Minibinder variants against a Sphingopyxis peptidase A2 domain-containing protein

Target sequence: MPEIEWRHDGRRIVIPAAILRADDPADLRFHPVTALVDTGATSSGIMPAVVEALDLAPVGKRLVKAAHGEAMVDTFVFRIGLFAGTSDRIQPSFPYVFDAIMGLRFGPSEHFDAIIGMDILGQCDFSIARNQSCRLTFG

Starting binder sequence: SSKISNEEVKEMLREVIEKSKSEKFKTFGEIFLNGFEFIENSGFSEKEKEKYLKKVKIFSITLLRTVNKEEPKIFDFSEILNQ

This is the structural model for those sequences.
């Protein structure tokens, strides 16, 4: 099974990921993101800059709570690619791809430009050890 | 579109790793450069190597074009990315 092993910095659990359009499974073009691993998020999401970079069209809207009340937020369908490997190896193939993610657009952050939520993490084995070691197994 | 050689792509990835101010871009540069090295040193057949190197090259060029938009001054010969 594909696996990622890394150490967090004590502040946020982030990994490199790829966001791809969903309309052509053979299309290898992607936008590189720093993805926050967030068990507190029900849905995965991407920032506006990622939406623009991939020229994604919204497929619907969803009501979400915000600091100043409720807001209707656009939803998008995309693929998320993860780069499997141990610390000593890189997979030679295409990244492992989660298809048909219906995710939210969320506001800007200086630390990440995507969120991997429980819609993906619920399909994974995820662990954090007190030596800051993280492991994500998927596929 | 494939006028840029694998070695030129690898050299541009090294420039990203060395010069980019973005930890994100450096991380992806390392992922793809290591991908080239892994395939080149593998036990795969020459036909399999050609196939896999083509895929890593596509990913690498996509990254390099993104980096070039955001940090255009780190590349000596960015024009080759547009061919």
């Amino acid at each position: 099974m594909p696996e990622i092993e890394w150490r967090h910095d004590g502040r946020r659990i982030v990994i490199p990921a790829a966001i791809l359009r969903a309309d052509d499974p053979a299309d290898l073009r992607f936008h590189p993101v720093t993805a926050l691993v967030d068990t507190g998020a029900t849905s995965s999401g991407i920032m506006p800059a990622v939406v623009e970079a991939l020229d994604l069209a919204p497929v619907g809207k969803r009501l979400v709570k915000a600091a100043h009340g409720e807001a209707m937020v656009d939803t998008f369908v995309f693929r998320i690619g993860l780069f499997a490997g141990t610390s000593d190896r890189i997979q030679p193939s295409f990244p492992y791809v989660f298809d048909a993610i219906m995710g939210l657009r969320f506001g800007p952050s200086e630390h990440f430009d995507a969120i991997i939520g429980m819609d993906i993490l619920g399909q994974c084995d995820f662990s954090i050890a007190r030596n800051q070691s993280c492991r994500l197994t998927f596929g | 579109s494939s006028k840029i050689s694998n070695e030129e792509v690898k050299e541009m990835l090294r420039e990203v790793i060395e010069k980019s101010k973005s930890e994100k871009f450096k991380t992806f540069g390392e992922i793809f450069l290591n991908g080239f090295e892994f395939i080149e040193n593998s036990g795969f057949s020459e036909k399999e190597k050609e196939k896999y190197l083509k895929k890593v090259k596509i990913f690498s060029i996509t990254l390099l074009r993104t980096v070039n938009k955001e940090e255009p001054k780190i590349f000596d010969f960015s024009e080759i990315l547009n061919q």

All structures and effects on binding described here are estimates from a prediction model, and none has been measured.

1. L63P with T66S is predicted to be strongly deleterious. In the starting design, both residues lie in binder helix 3 and rest against target P32, but the variant cannot be placed reliably on the target. Proline probably disrupts the helix, and serine lacks threonine's methyl group, though the two effects are not separated.

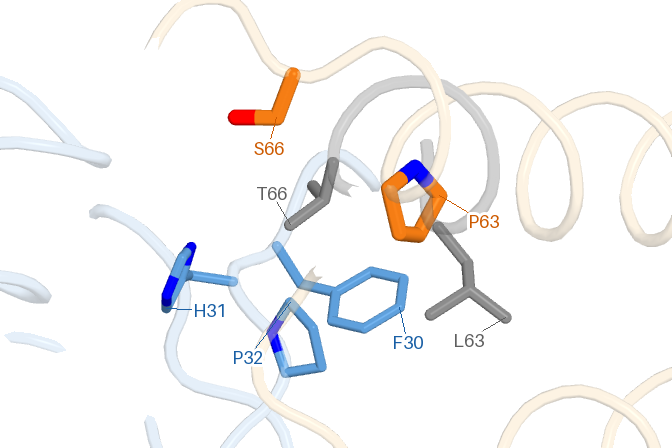
L63P and T66S laid onto the earlier pose near target F30, H31 and P32, with old side chains in gray, new ones in orange and target residues in blue. Each close-up shows one of several predicted models, with close polar atoms joined by dashes; some don't hold up in repeat predictions, and the text doesn't count them.

2. K24M ranks far worse. Binder K24, in helix 2, forms a salt bridge with target D113, hydrogen bonds to the backbone of target P32 and lies against P32 and V33. With methionine, the binding mode becomes uncertain. Its side chain is similarly long but lacks the charged amino group, suggesting that the polar contacts are what matter.

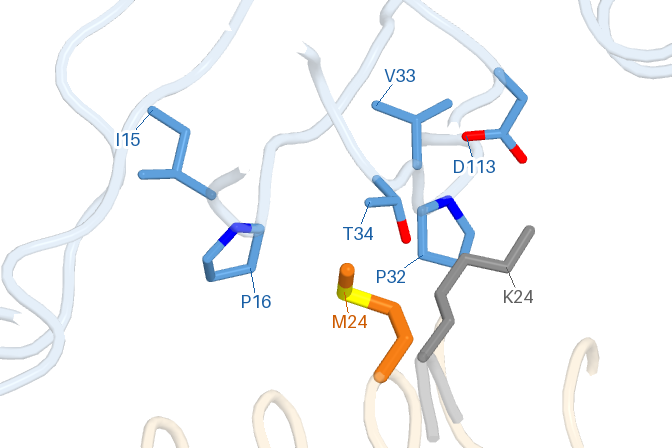
K24M beside target P32, V33, T34 and D113.

3. F28D with F59K is computed to be highly unfavorable. Binder F28 in helix 2 contacts target P16, A17, F30, P32 and F83, while binder F59 in helix 3 covers target L28, F30, F94 and P95. No convincing complex remains. Burying charges against these nonpolar surfaces is probably costly at either position.

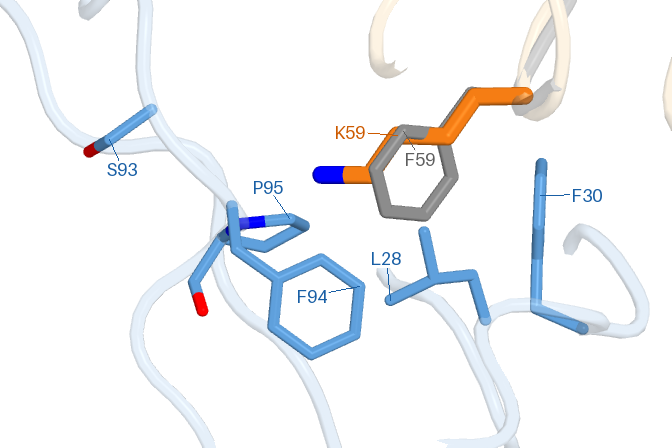
F59K laid onto the earlier pose near target L28, F30, F94 and P95.

4. I31L with K55L improves predicted binding. Binder position 31, in helix 2, trades contact with target P16 for F83, while position 55, in helix 3, only grazes target L28 before and after. Leucine's different branching and greater helix preference may help at 31, but neither replacement is tested alone. Both are carried forward.

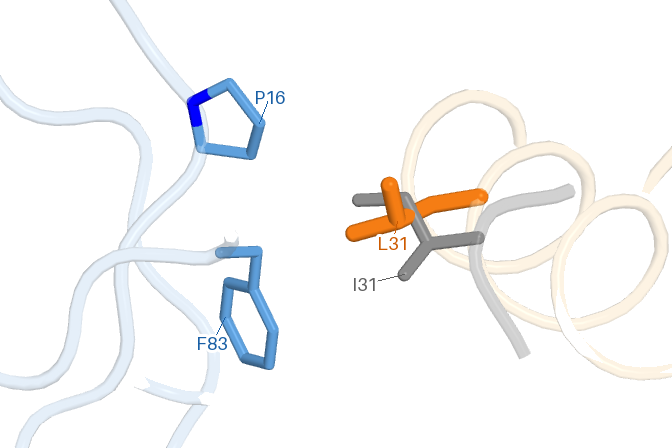
I31L beside target P16 and F83.

5. F32Y with L63F ranks far below the best design so far. Binder F32 in helix 2 sits against target F30 and F83, and binder L63 against target P32. The variant has no dependable binding mode. An added hydroxyl in a nonpolar site, or a bulky ring replacing leucine, could be responsible.

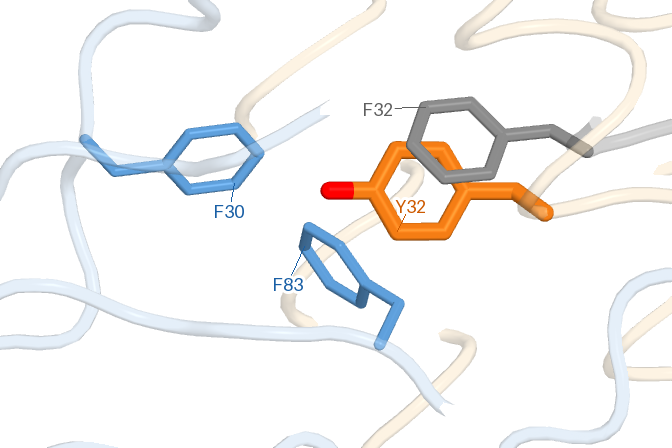
F32Y beside target F30 and F83.

6. F32W with E70R is predicted to destabilize the complex severely, leaving its arrangement uncertain. Tryptophan may be too large for the space that binder F32 fills beside target F30 and F83. Binder E70, in helix 3, has only marginal contact with target H31, but its charge reversal could also contribute.

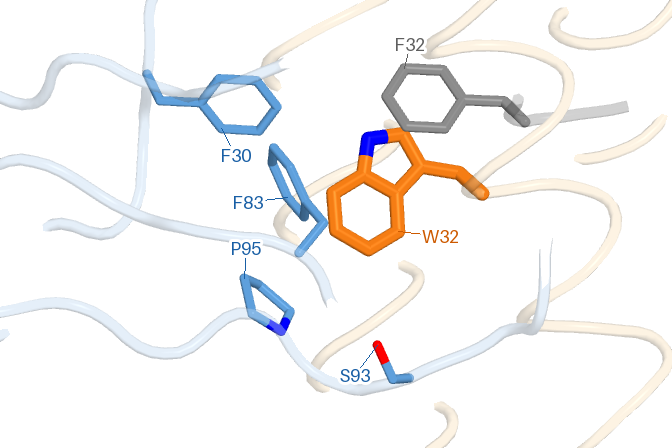
F32W among target F30, F83, S93 and P95.

7. For T27S with E70D, predicted binding is sharply reduced. Binder T27 in helix 2 loses a methyl group where it meets target P16, and E70 is shortened near target H31. The model no longer settles on a placement. These modest contacts do not readily explain so large an effect.

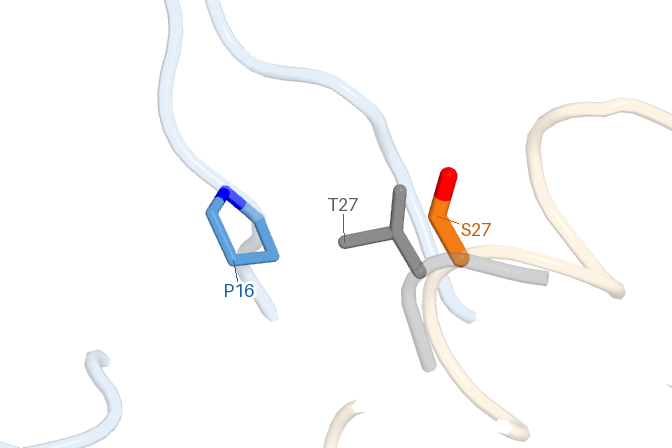
T27S beside target P16.

8. L31R with F38N is computed to be very unfavorable. The binder shifts, and R31 hydrogen bonds to the backbone of target S93 where L31 had contacted target F83. In helix 2, binder F38 lies against target S87 and D88 in the best design so far, whereas N38 only brushes target R89. The new bond apparently cannot offset the lost packing.

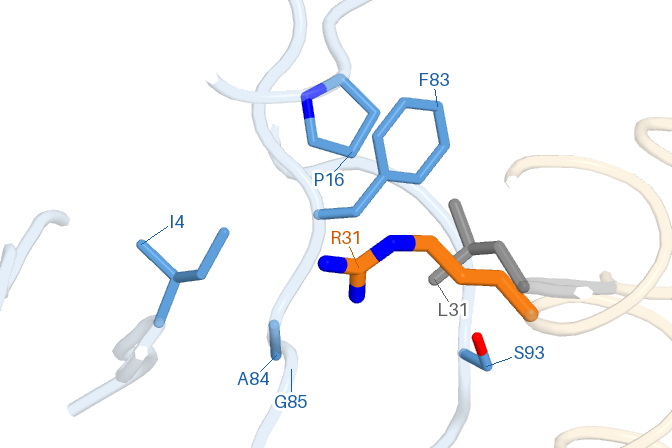
L31R near target P16, F83 and S93.

9. F59L is predicted to be beneficial. Binder L59 keeps the contacts with target F30 and F94, gives up target L28 and P92, and reaches P95. Binder Y52 now meets target P92. A smaller side chain that is still hydrophobic may let helix 3 seat more comfortably. This variant becomes the best design so far.

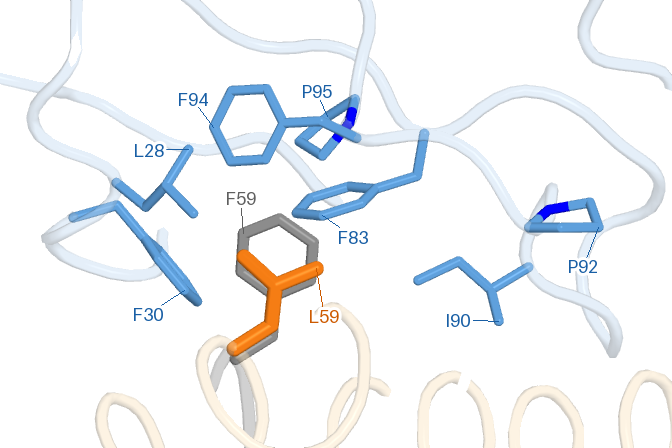
F59L among target L28, F30, P92, F94 and P95.

10. F38D leaves predicted binding essentially unchanged. Binder F38 now rests on target P92, while aspartate only skims target I90. Binder L59 picks up target P92 and loses P95, and binder Y52 loses its P92 contact. The ring seems dispensable in this setting, but the replacement is not kept.

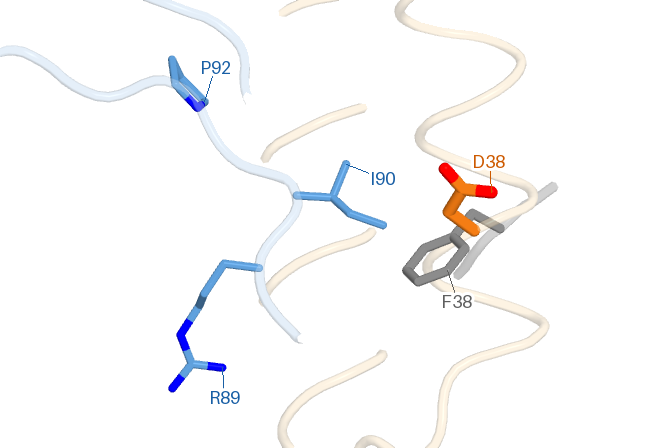
F38D near target R89, I90 and P92.

11. K24M with G35N ranks much worse, with no reliable placement. Binder G35, in helix 2, has minimal contact with target I90, whereas K24 supplies the bonds to target D113 and P32. K24M alone was strongly deleterious in variant 2, so this says little about asparagine at 35.

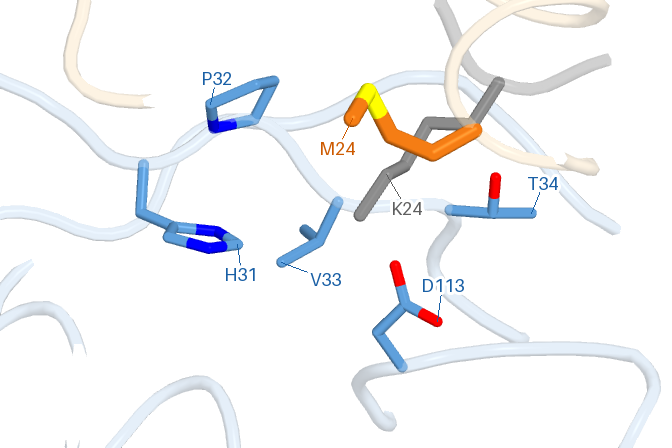
K24M near target H31, P32, V33 and D113.

12. K24M, now alone in the best design so far, is again predicted to be strongly deleterious. The binding mode is once more uncertain. The replacements carried forward apparently do not make up for losing the salt bridge to target D113 and the backbone hydrogen bond.

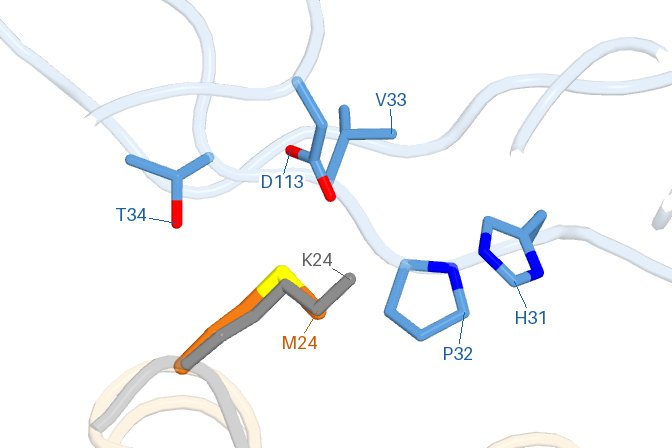
K24M laid onto the earlier pose beside target P32, V33 and D113.

13. With T66I, predicted binding is reduced. Isoleucine still contacts target P32, but binder L59 loses target F94 and binder T62 loses target R29. The larger side chain may nudge helix 3 out of position, so added hydrophobic bulk here costs packing elsewhere.

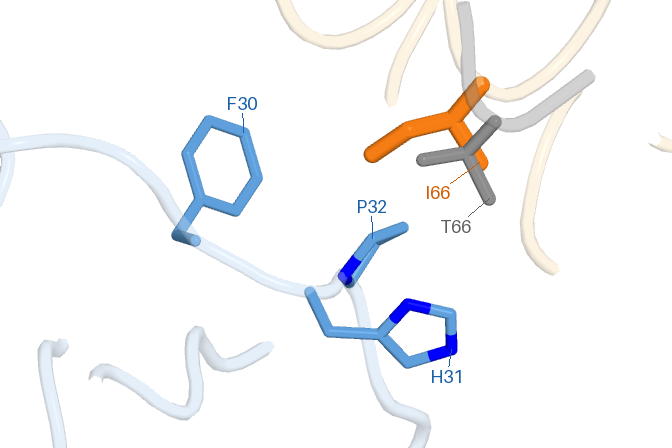
T66I beside target F30, H31 and P32.

14. L63R is predicted to destabilize the complex greatly. Binder L63 lies against target P32, and with arginine no trustworthy arrangement emerges. A long, charged side chain probably suits this nonpolar spot poorly. Together with the proline and phenylalanine variants, this suggests a need for a medium-sized aliphatic residue compatible with a helix.

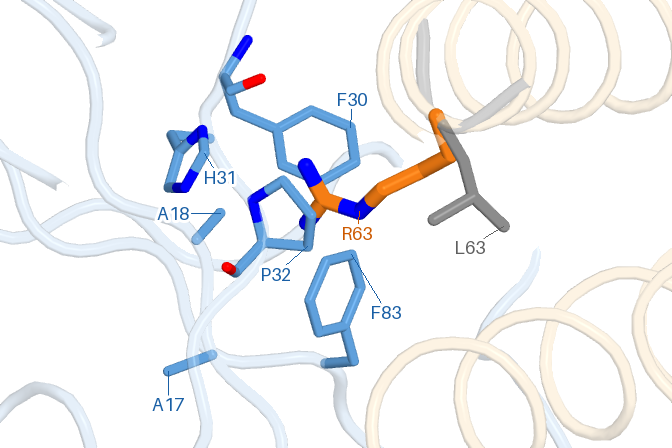
L63R laid onto the earlier pose near target A17, F30, P32 and F83.

15. K24M with L55K ranks far worse, and the binder's position is unresolved. Binder L55 has only glancing contact with target L28, P92 and F94. Losing the polar contacts of binder K24 is enough to account for the result, so the effect of lysine at 55 cannot be read from it.

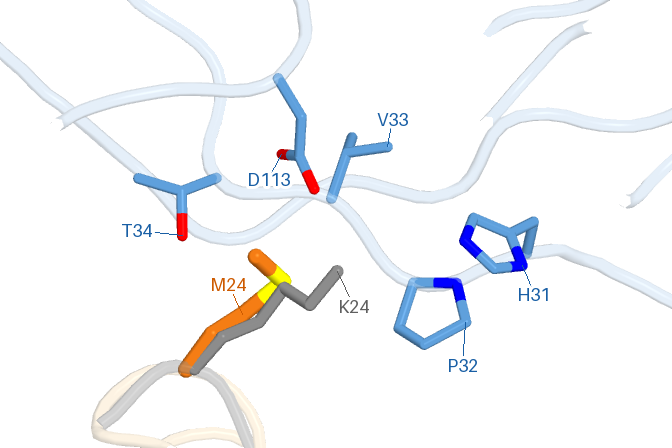
K24M laid onto the earlier pose near target P32, T34 and D113.

16. G35N with L55K is computed to be favorable. Where glycine hardly reached target I90, binder N35 hydrogen bonds to target R89 and the backbone of S93, and also lies against S93. Binder K55 makes fuller contact with target L28 and F94 than leucine did, presumably through its hydrocarbon stem, and binder F38 gains target Q91. The amide appears well matched to this loop's polar groups, though either replacement may contribute. Both are kept, returning position 55 to its starting residue.

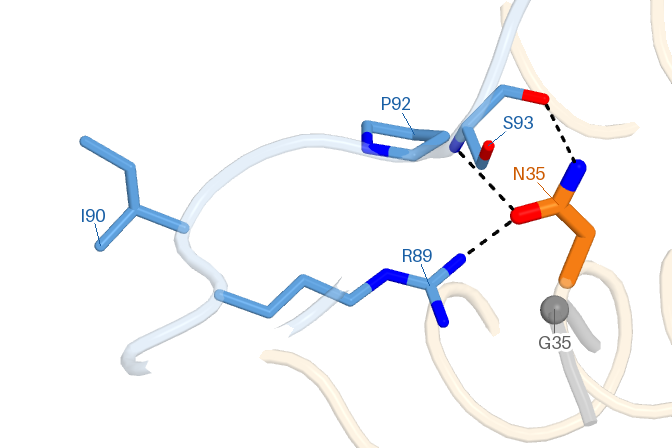
G35N beside target R89, I90, P92 and S93.

17. F28S with K55Y is predicted to be highly deleterious, and the complex becomes ill defined. Serine is too small to replace binder F28 across target P16, A17, F30, P32 and F83, a plausible cause that agrees with variant 3. Tyrosine may also fit poorly where binder K55 meets target L28 and F94.

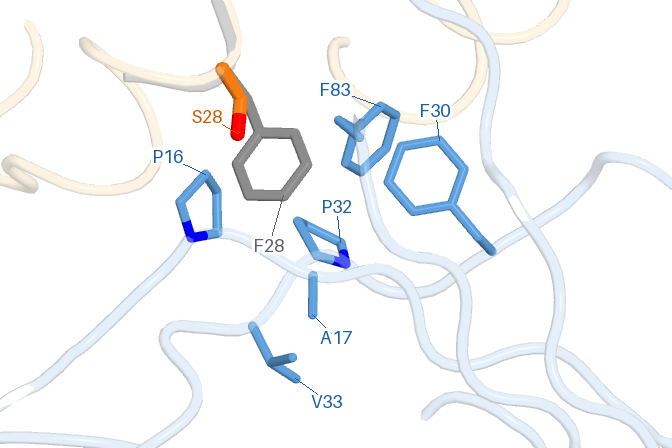
F28S laid onto the earlier pose among target P16, A17, F30, P32 and F83.

18. F38M with F44Q ranks worse than the best design so far. Binder F38 spans target R89 through P92, while M38 retains only R89. In a binder loop, F44 rests on target P92, but Q44 merely grazes target I90. Binder N35 loses its bond to target R89, and binder I58 loses target L28. Since F38D was neutral, the cost may come from position 44, or from F38 mattering more once N35 is present.

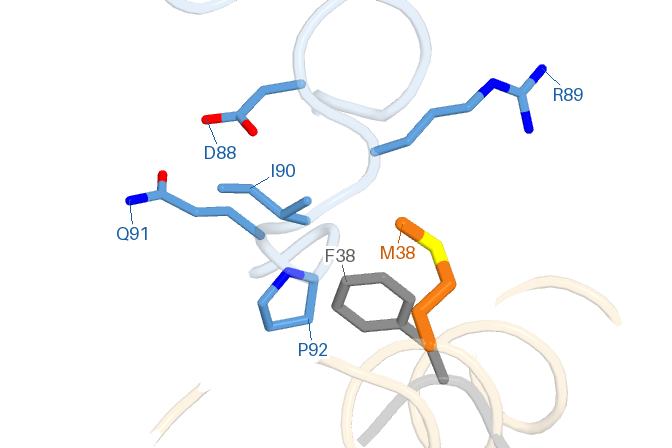
F38M beside target R89, I90, Q91 and P92.

19. L31H with T62M greatly reduces predicted binding. Binder H31 keeps target F83 and adds a hydrogen bond to the backbone of target S93. In helix 3, M62 keeps target R29 but loses the F30 contact that threonine made. Binder K24 also loses packing against target P32, N35 its bond to target R89, and K55 its contact with target L28. Either replacement may disturb the fit, and as in variant 8, a new bond from position 31 does not compensate.

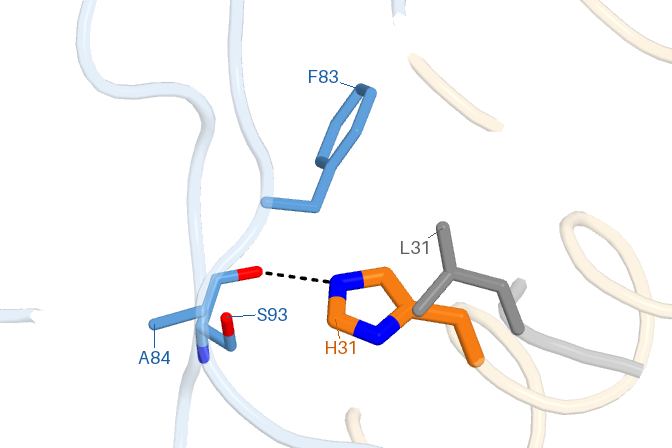
L31H near target F83, A84 and S93.

The best design overall is variant 16, which differs from the start by I31L, G35N and F59L. It ranks far better than the starting design, and its interface is predicted with confidence.

Final binder sequence: SSKISNEEVKEMLREVIEKSKSEKFKTFGELFLNNFEFIENSGFSEKEKEKYLKKVKILSITLLRTVNKEEPKIFDFSEILNQ

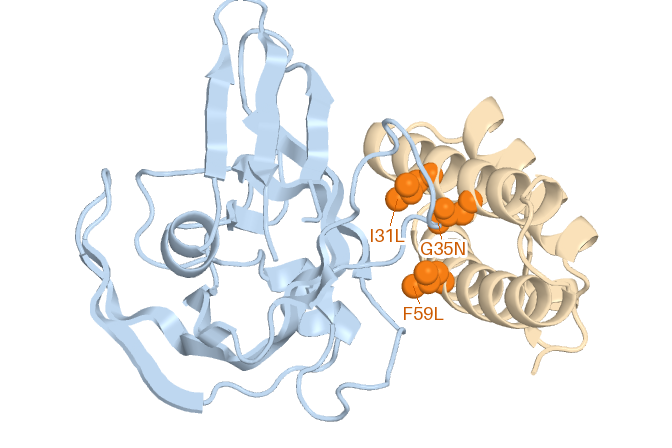
The final complex, with the target in pale blue, the binder in pale orange and side chains that differ from the start as orange spheres.

For this target, the predictions favor a hydrophobic center with polar contacts at its edges. Binder F28, L31 and F32 cover the surface around target F30 and F83, while binder L63 and T66 meet target P32. Leucine is preferred to phenylalanine at binder position 59, facing target F30, F94 and P95. At one edge, the clearest requirement is binder K24, which bonds to target D113 and the P32 backbone. At the other, the favored design has N35 bonding to target R89 and S93, rings at 38 and 44 against target P92, and K55 along target L28 and F94.

The predictions argue against removing the charge at binder position 24, putting arginine at 63 or enlarging T66 to isoleucine. With less certainty, because the replacements come in pairs, they also disfavor small or charged residues at 28, lysine at 59, larger rings at 32, polar residues at 31, proline or phenylalanine at 63, and changes to T27 or T62.